The target is a DUF2188 domain-containing protein from Solirubrobacter.

Target sequence: MTSAAPLHVIPHRLGTWHVQREGEEEPLSEHGSETEAELAATRDAGGADVFVHDRYERVHIAGCADE

Starting antibody Fv, numbered sequentially along each chain: VH: QVQLVQSGAEVKKPGSSVKVSCKASGGSLRKYAVGWVRQAPGQGLEWVGSVDTMFDTTNYARKFQGRVTITADKSSNIAYMELTSLRFEDTAVYYCARGQIIIITSEGTPYTDGLDVWGQGTTVTVSS VL: QSALTQPPSASGSPGQSVTISCTGTYNDNEDRTFYSWYQQHAGKVPKLMIFENDERPSGVPDRFSGSKSGNTASLTVSGLQAEDEADYYCSSYDLSLDELVFGGGTKLTVL

Backbone model:
Amino acid sequence: MTSAAPLHVIPHRLGTWHVQREGEEEPLSEHGSETEAELAATRDAGGADVFVHDRYERVHIAGCADE
Amino acid sequence: QVQLVQSGAEVKKPGSSVKVSCKASGGSLRKYAVGWVRQAPGQGLEWVGSVDTMFDTTNYARKFQGRVTITADKSSNIAYMELTSLRFEDTAVYYCARGQIIIITSEGTPYTDGLDVWGQGTTVTVSS
Amino acid sequence: QSALTQPPSASGSPGQSVTISCTGTYNDNEDRTFYSWYQQHAGKVPKLMIFENDERPSGVPDRFSGSKSGNTASLTVSGLQAEDEADYYCSSYDLSLDELVFGGGTKLTVL
Repeated sequence: MTSAAPLHVIPHRLGTWHVQREGEEEPLSEHGSETEAELAATRDAGGADVFVHDRYERVHIAGCADE
Repeated sequence: QVQLVQSGAEVKKPGSSVKVSCKASGGSLRKYAVGWVRQAPGQGLEWVGSVDTMFDTTNYARKFQGRVTITADKSSNIAYMELTSLRFEDTAVYYCARGQIIIITSEGTPYTDGLDVWGQGTTVTVSS
Repeated sequence: QSALTQPPSASGSPGQSVTISCTGTYNDNEDRTFYSWYQQHAGKVPKLMIFENDERPSGVPDRFSGSKSGNTASLTVSGLQAEDEADYYCSSYDLSLDELVFGGGTKLTVL
């Protein structure tokens, strides 16, 4: 088990949302809503933090299983 | 279930200090902020300040700036609020509550909102 | 400090809908101002009912809904029940003050 780099949930064109590993240029996945992307990122995080960006220049931290 | 348990009621004299603790059990505070909100008898809710251990950020309401210190200890899962130079109008129930950590990307300064788990409250009475 | 203005009271009969308003001051950050709503029964701790303008935490009935238009947030309680009788507070983080602000509260009475 390694400490994987954080995941980012990022708004993208045409109302889509990307899940992207920090430091990678290609998204891991694309989703139709922030909620769907956040769920996917939380599942794929492998213990890493998930940062959720919104369209209002804010970032929040997604919850994790140990909450 | 995460629960926040606060220290017991305090009776203090004007000019003294009080330190209230807030321990999380059943879960960790490490991805959350802890806010402190007070309620004077018969009055509404008033924000005092907040702290998080992820970014080590504190925010204080201007009304309390200079008299309040809010801290958190990651290892013990306890947050604290200390209020100094107590006045009669500081008589209130003091709540801790956890909320989201929100970052404004242009500033990088975290704040908290959406207080979803609340402690039971600590009554602080300031009397001579 | 900047105030969030709520009516001091509101009322309705069982089964009706009531809307409680929460009006902030005008500022350049209205599009980035997000509101939460808290319910507090007498002698109890506050409970988060709405966050991010219109999101409900798990366990909050869908008859509680939130919305925002400009600098005014609204909490609507539909299908009023006796247990909805409580004080309701709005809050938001005021970007100009760098403070979390609560409204003065609205006492909801179910007649």

All structures and binding effects here, however plausible, are computed predictions rather than measurements.

## Mutant 1

What happens when the starting design, our first baseline, receives VH R30->S in CDR-H1 and VH T57->V in CDR-H2?

Result: The mutant ranks about the same, and neither mutation is kept. VH R30 only grazes target D49 and D66, and the short, neutral serine grazes target C64 instead. VH position 57 has no lasting contact with either side chain. Elsewhere, hydrogen bonds to target H60 and R58 appear, while VH F55 stops packing against target I61.

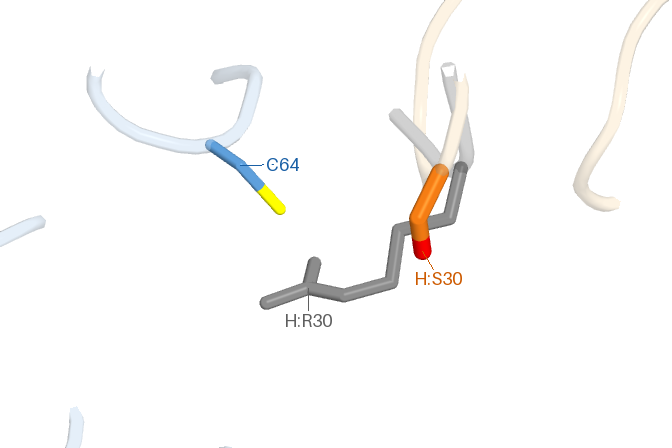
VH R30->S and target C64, with the old binder overlaid on the new pose, the old side chain gray, the new one orange and the target blue. Dashes in these pictures mark polar contacts in a single prediction; the text goes by what most predictions agree on, which may be fewer bonds.

## Mutant 2

How does the design respond to replacing two aromatic rings, through VH Y111->T in CDR-H3 and VL F34->L in CDR-L1?

Result: Predicted binding is essentially unchanged, so the baseline stays. Leucine rests against target Y56 and R58 as phenylalanine does, suggesting that a ring is not essential there. VH T111 loses the tyrosine's faint contact with target R58, and the salt bridge from VL E52 to that arginine also disappears. New contacts with target D66 and E67 may compensate.

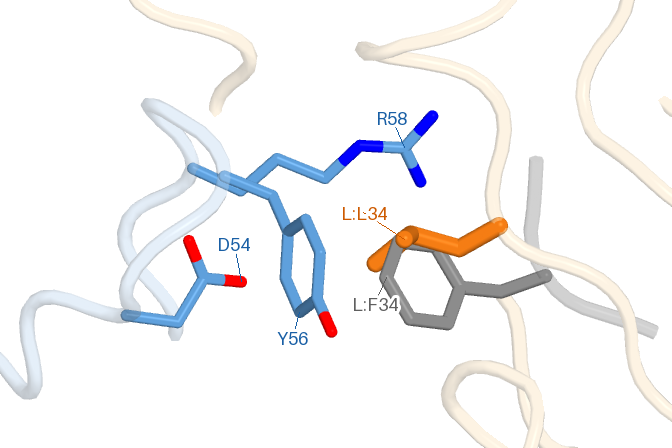
VL F34->L with target D54, Y56 and R58.

## Mutant 3

What do two aliphatic replacements in CDR-H3, VH S106->L and VH Y111->I, do?

Result: The pair is predicted to diminish binding and is dropped. In the baseline, VH S106 brushes target E57 and VH Y111 brushes target R58. Both mutations remove a hydroxyl near a charged residue, which could be unfavorable. However, the mutant cannot be placed reliably on the target, so its contacts are unknown.

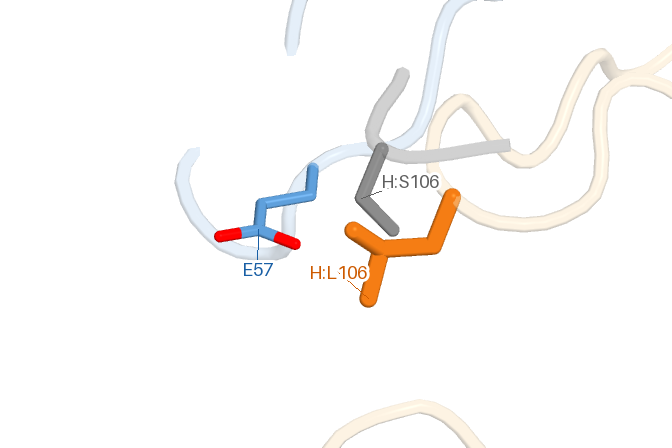
VH S106->L with target E57.

## Mutant 4

What follows from trimming one CDR-L1 side chain with VL R32->A?

Result: This mutant is expected to be a weaker binder, and the arginine stays. VL R32 makes only marginal contact with target Y56, and the mutant's binding position is uncertain, so the contacts do not explain the loss. The positive charge may matter near the acidic target residues D54 and E57.

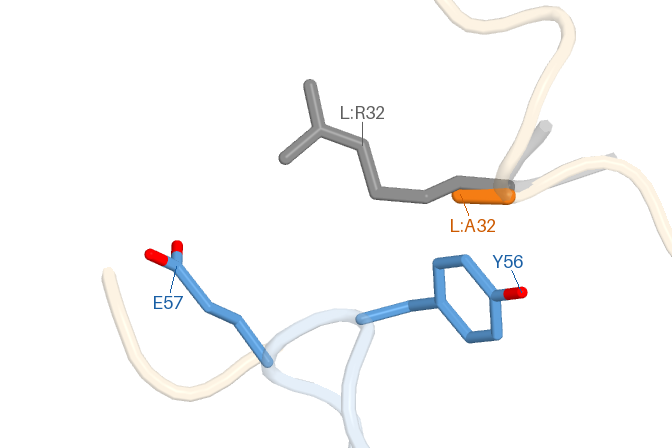
VL R32->A with target Y56 and E57.

## Mutant 5

How does CDR-H1 take the combination of VH G27->T and VH Y32->E?

Result: It ranks lower than the baseline and is set aside. VH G27 and Y32 lie at the fringe of the interface, by target E67 and G63 respectively, and no dependable model of the mutant complex emerges. Losing glycine's flexibility could be costly, as could adding a negative charge near the target's acidic tail.

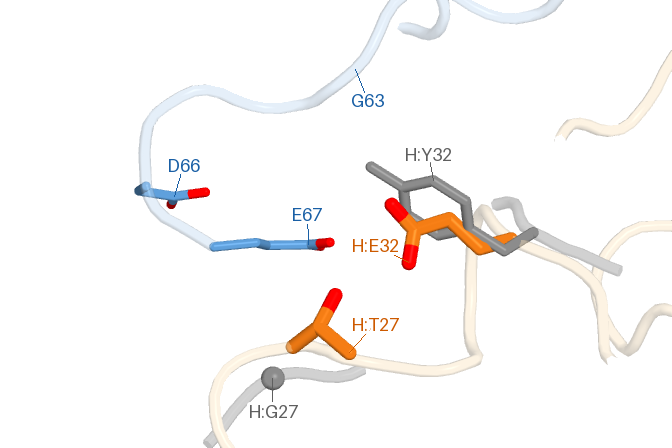
VH Y32->E and VH G27->T with target G63, D66 and E67.

## Mutant 6

Where does a mutant with VH G26->A in CDR-H1 and VL D31->S in CDR-L1 land?

Result: It ranks roughly level with the baseline, which is retained. Alanine gives up the glycine's slight contact with target E67, while serine skims target Y56 just as aspartate does. VH Q100 and Y111 gain hydrogen bonds to target H60 and R58, a reminder that extra modelled contacts need not raise a design's rank.

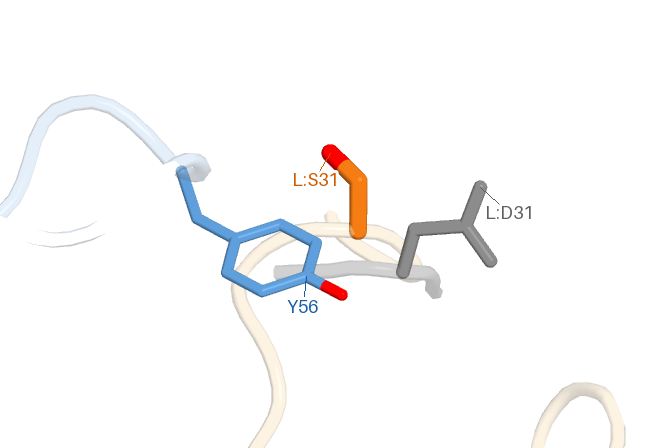
VL D31->S with target Y56.

## Mutant 7

What comes of pairing VH I101->V in CDR-H3 with VL R32->T in CDR-L1?

Result: A weaker binder is expected, and neither mutation is adopted. In the baseline, VH I101 packs against target I61 and VL R32 grazes target Y56; the mutant's arrangement is unresolved. Valine offers less hydrophobic surface, but removing VL R32 is already unfavorable in mutant 4, so the valine cannot be singled out.

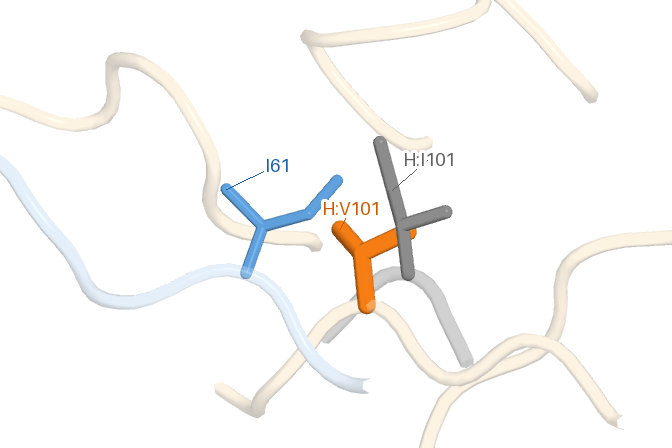
VH I101->V with target I61.

## Mutant 8

What if two CDR-H3 side chains shrink, with VH I103->V and VH Y111->A?

Result: Together they are predicted to diminish binding, so the baseline stands. VH I103 forms a backbone hydrogen bond with V59 in a target strand, and VH Y111 lightly touches target R58. The mutant yields no trustworthy complex. Valine can make the same backbone bond in principle, so lost bulk at either position is a possible cause.

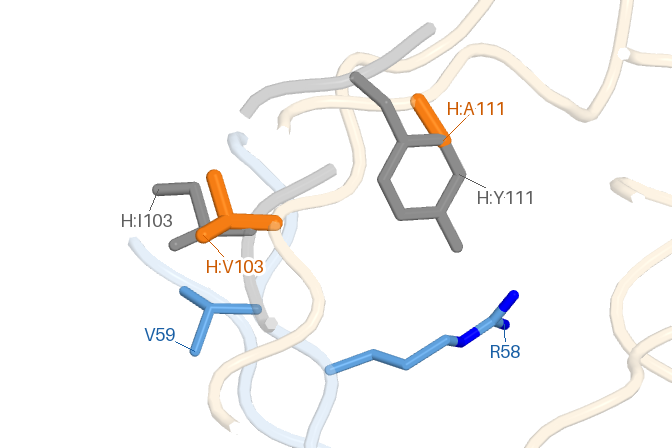
VH I103->V and VH Y111->A with target R58 and V59.

## Mutant 9

What is the effect of removing two hydroxyls, through VH S28->A in CDR-H1 and VH T105->V in CDR-H3?

Result: Binding is expected to stay about the same, and the pair is not kept. Valine preserves the backbone pairing and packing with target E57, but loses threonine's additional hydrogen bond to that backbone and its packing against target V59. Alanine loses a faint contact with target D66, which now engages VH V2 and R98, perhaps balancing the losses.

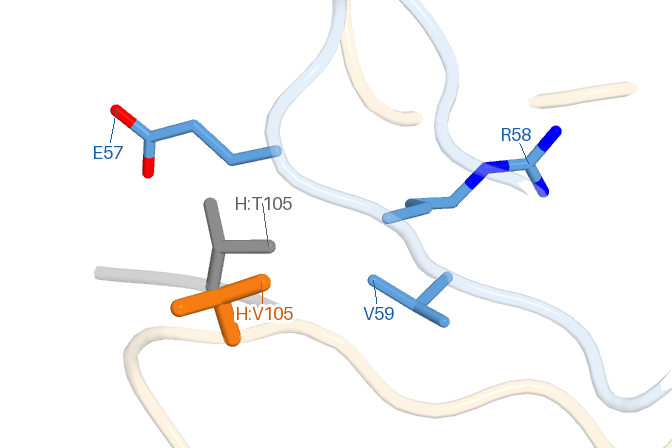
VH T105->V with target E57, R58 and V59.

## Mutant 10

How does a positive charge in CDR-H1, introduced by VH Y32->R, fare?

Result: The rank hardly moves, and tyrosine stays. Where tyrosine brushes target G63, arginine brushes target I61, A62 and G63 without forming a firm interaction. Meanwhile, VH F55 and Q100 lose their packing against target I61 and H60. The longer reach seems to bring no net benefit.

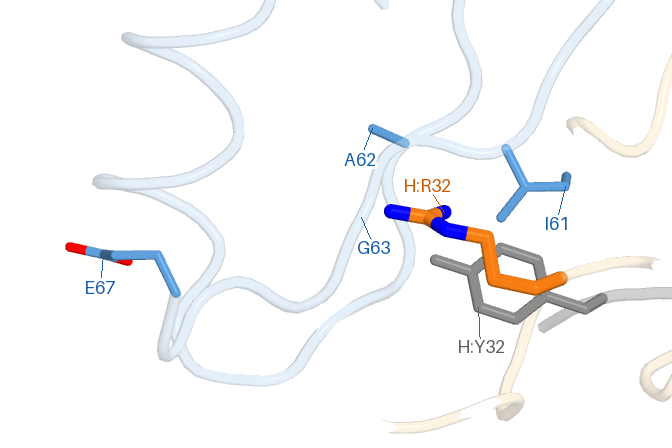
VH Y32->R with target I61, A62, G63 and E67.

## Mutant 11

What about VH Y32->K in CDR-H1 together with VH I103->G in CDR-H3?

Result: This mutant ranks far lower and is discarded. With no reliable complex, the fate of the original contacts with target G63 and V59 is unknown. Glycine removes the side chain and loosens the backbone that pairs with target V59. Since VH position 32 tolerates arginine, glycine is the likelier cause, though it is not tested alone.

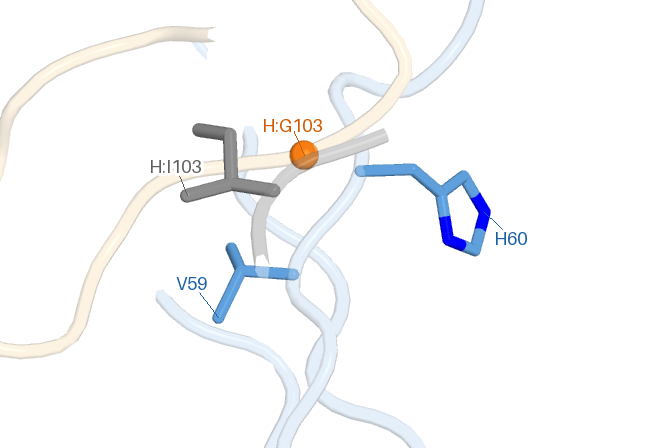
VH I103->G with target V59 and H60.

## Mutant 12

How do VH I103->E in CDR-H3 and VL R32->Y in CDR-L1 affect the design?

Result: The mutant is expected to be a weaker binder, leaving the baseline in place. Its contacts cannot be assigned with confidence. Glutamate would put a charge beside hydrophobic target V59, while tyrosine replaces the arginine near target Y56. Either could account for the decline.

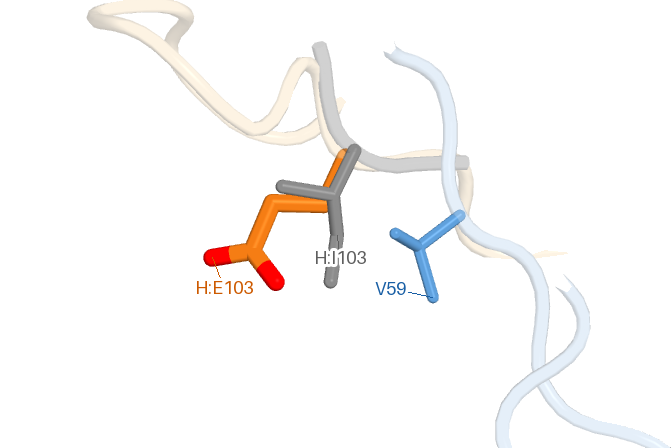
VH I103->E with target V59.

## Mutant 13

What does an aromatic ring at the same CDR-H3 position, VH I103->Y, do on its own?

Result: The mutation is predicted to boost binding and enters the baseline. Tyrosine keeps the backbone hydrogen bond with target V59 and adds packing against target F51 and V59. Its broad ring probably covers this hydrophobic strand surface better than isoleucine does. Elsewhere, VH Q100 gains a hydrogen bond to target H60 and VL D31 settles against target Y56, while VH T105 loses its packing with target E57.

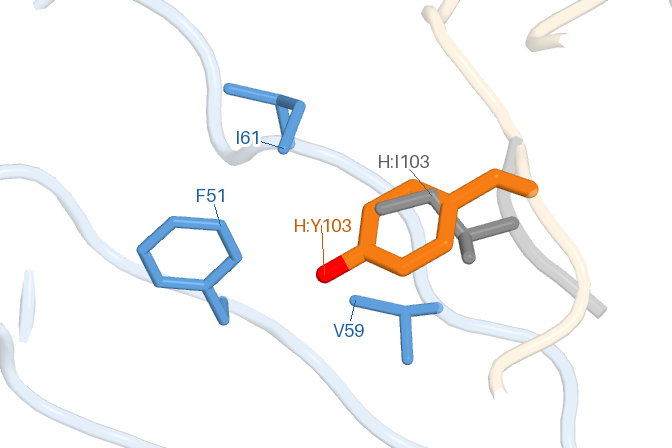
VH I103->Y with target F51, V59 and I61.

## Mutant 14

With VH Y103 in place, what do VH Q100->R and VH T105->I do in CDR-H3?

Result: The mutant ranks higher, and both mutations are carried forward. Like glutamine, arginine hydrogen-bonds to target H60 and lies against it. Isoleucine keeps the backbone pairing with target E57 and trades threonine's extra hydrogen bond for packing against target E57 and V59. VH M54 also gains contact with target F51. Better hydrophobic coverage is a plausible reason, but the two mutations' shares cannot be separated.

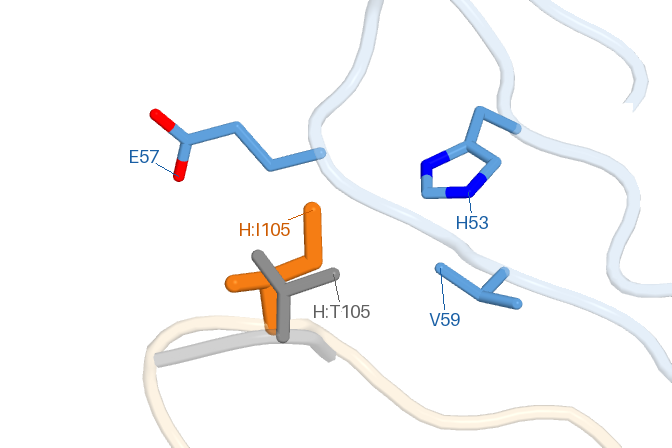
VH T105->I with target H53, E57 and V59.

## Mutant 15

What happens with two mutations that preserve charge, VH K31->R in CDR-H1 and VL D31->E in CDR-L1?

Result: A stronger binder is expected, and it becomes the baseline. VH K31 already has a salt bridge with target D49 and packs against target I61. Arginine retains both, adds packing with target D49 and C64, and hydrogen-bonds to the backbone of target G47 and A48. Its guanidinium group can donate several hydrogen bonds, which may suit this loop. The longer VL E31 rests against target Y56, which aspartate only grazes in this comparison. Either mutation may contribute.

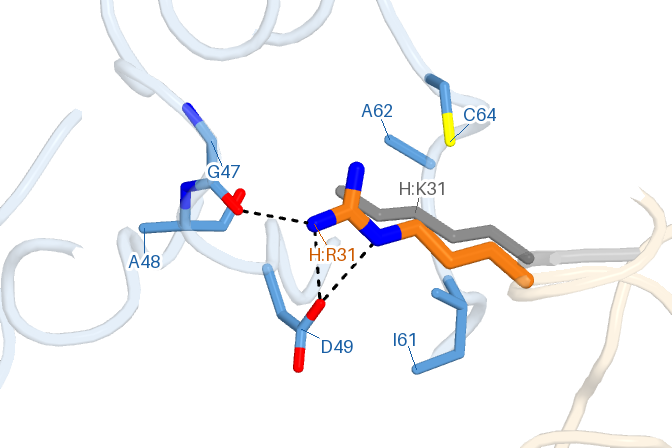
VH K31->R with target G47, A48, D49, I61, A62 and C64.

## Mutant 16

How do two new charges in CDR-H3, VH I104->D and VH S106->R, play out?

Result: They are predicted to diminish binding and are not kept. In the baseline, VH I104 skims target E57 and R58, and VH S106 skims target E57. Now aspartate packs against target R58 and arginine forms a salt bridge with target E57, but VH Y103 loses its packing with target V59. The new contacts may not repay that loss and the cost of stripping water from charged groups.

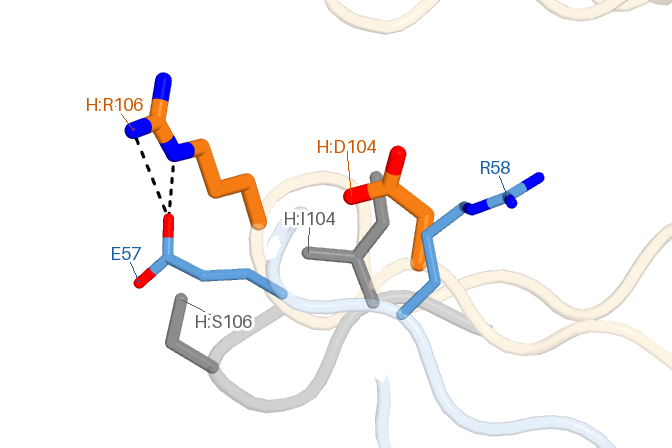
VH I104->D and VH S106->R with target E57 and R58.

## What the predictions favor

The best design is mutant 15, which ranks far higher than the start. It carries VH K31->R, Q100->R, I103->Y and T105->I, plus VL D31->E.

Final sequence: VH: QVQLVQSGAEVKKPGSSVKVSCKASGGSLRRYAVGWVRQAPGQGLEWVGSVDTMFDTTNYARKFQGRVTITADKSSNIAYMELTSLRFEDTAVYYCARGRIIYIISEGTPYTDGLDVWGQGTTVTVSS VL: QSALTQPPSASGSPGQSVTISCTGTYNDNEERTFYSWYQQHAGKVPKLMIFENDERPSGVPDRFSGSKSGNTASLTVSGLQAEDEADYYCSSYDLSLDELVFGGGTKLTVL

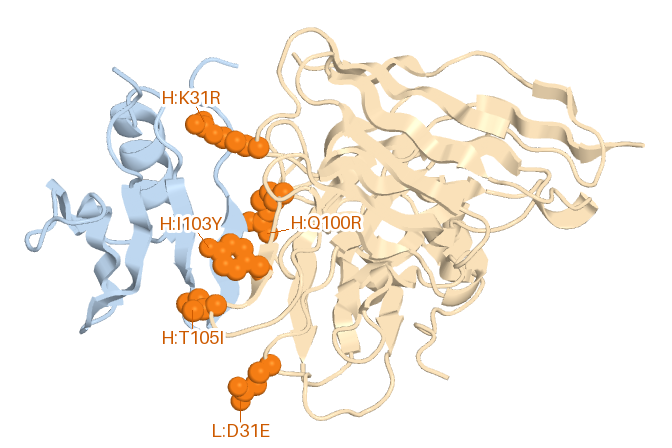
The whole final complex, with the target pale blue, the binder pale orange and side chains that differ from the start as orange spheres.

The predictions favor a CDR-H3 that runs along the target strand, with the backbones of VH I101, Y103 and I105 bonded to target I61, V59 and E57. Large hydrophobic or aromatic side chains suit these positions. Tyrosine at VH 103 has the clearest support, as the only gain tested alone, although in the final model it is VH M54 that covers target F51. VH M54 and F55 also pack against target I61.

Around this core, the models favor long, charged side chains. VH R31 reaches target G47, A48 and D49, VH R30 also pairs with target D49, and VH R100 hydrogen-bonds to target H60. VL R32 and E52 form salt bridges with target E57 and R58 respectively, while VL E31 and the hydrophobic VL F34 lie against target Y56.

The predictions argue against removing VL R32. On the less direct evidence of paired mutations, they also disfavor small or acidic residues at VH 103, the VH G27->T and Y32->E combination, aliphatic replacements at VH 106 and 111 together, and new CDR-H3 charges that come at the expense of packing against target V59.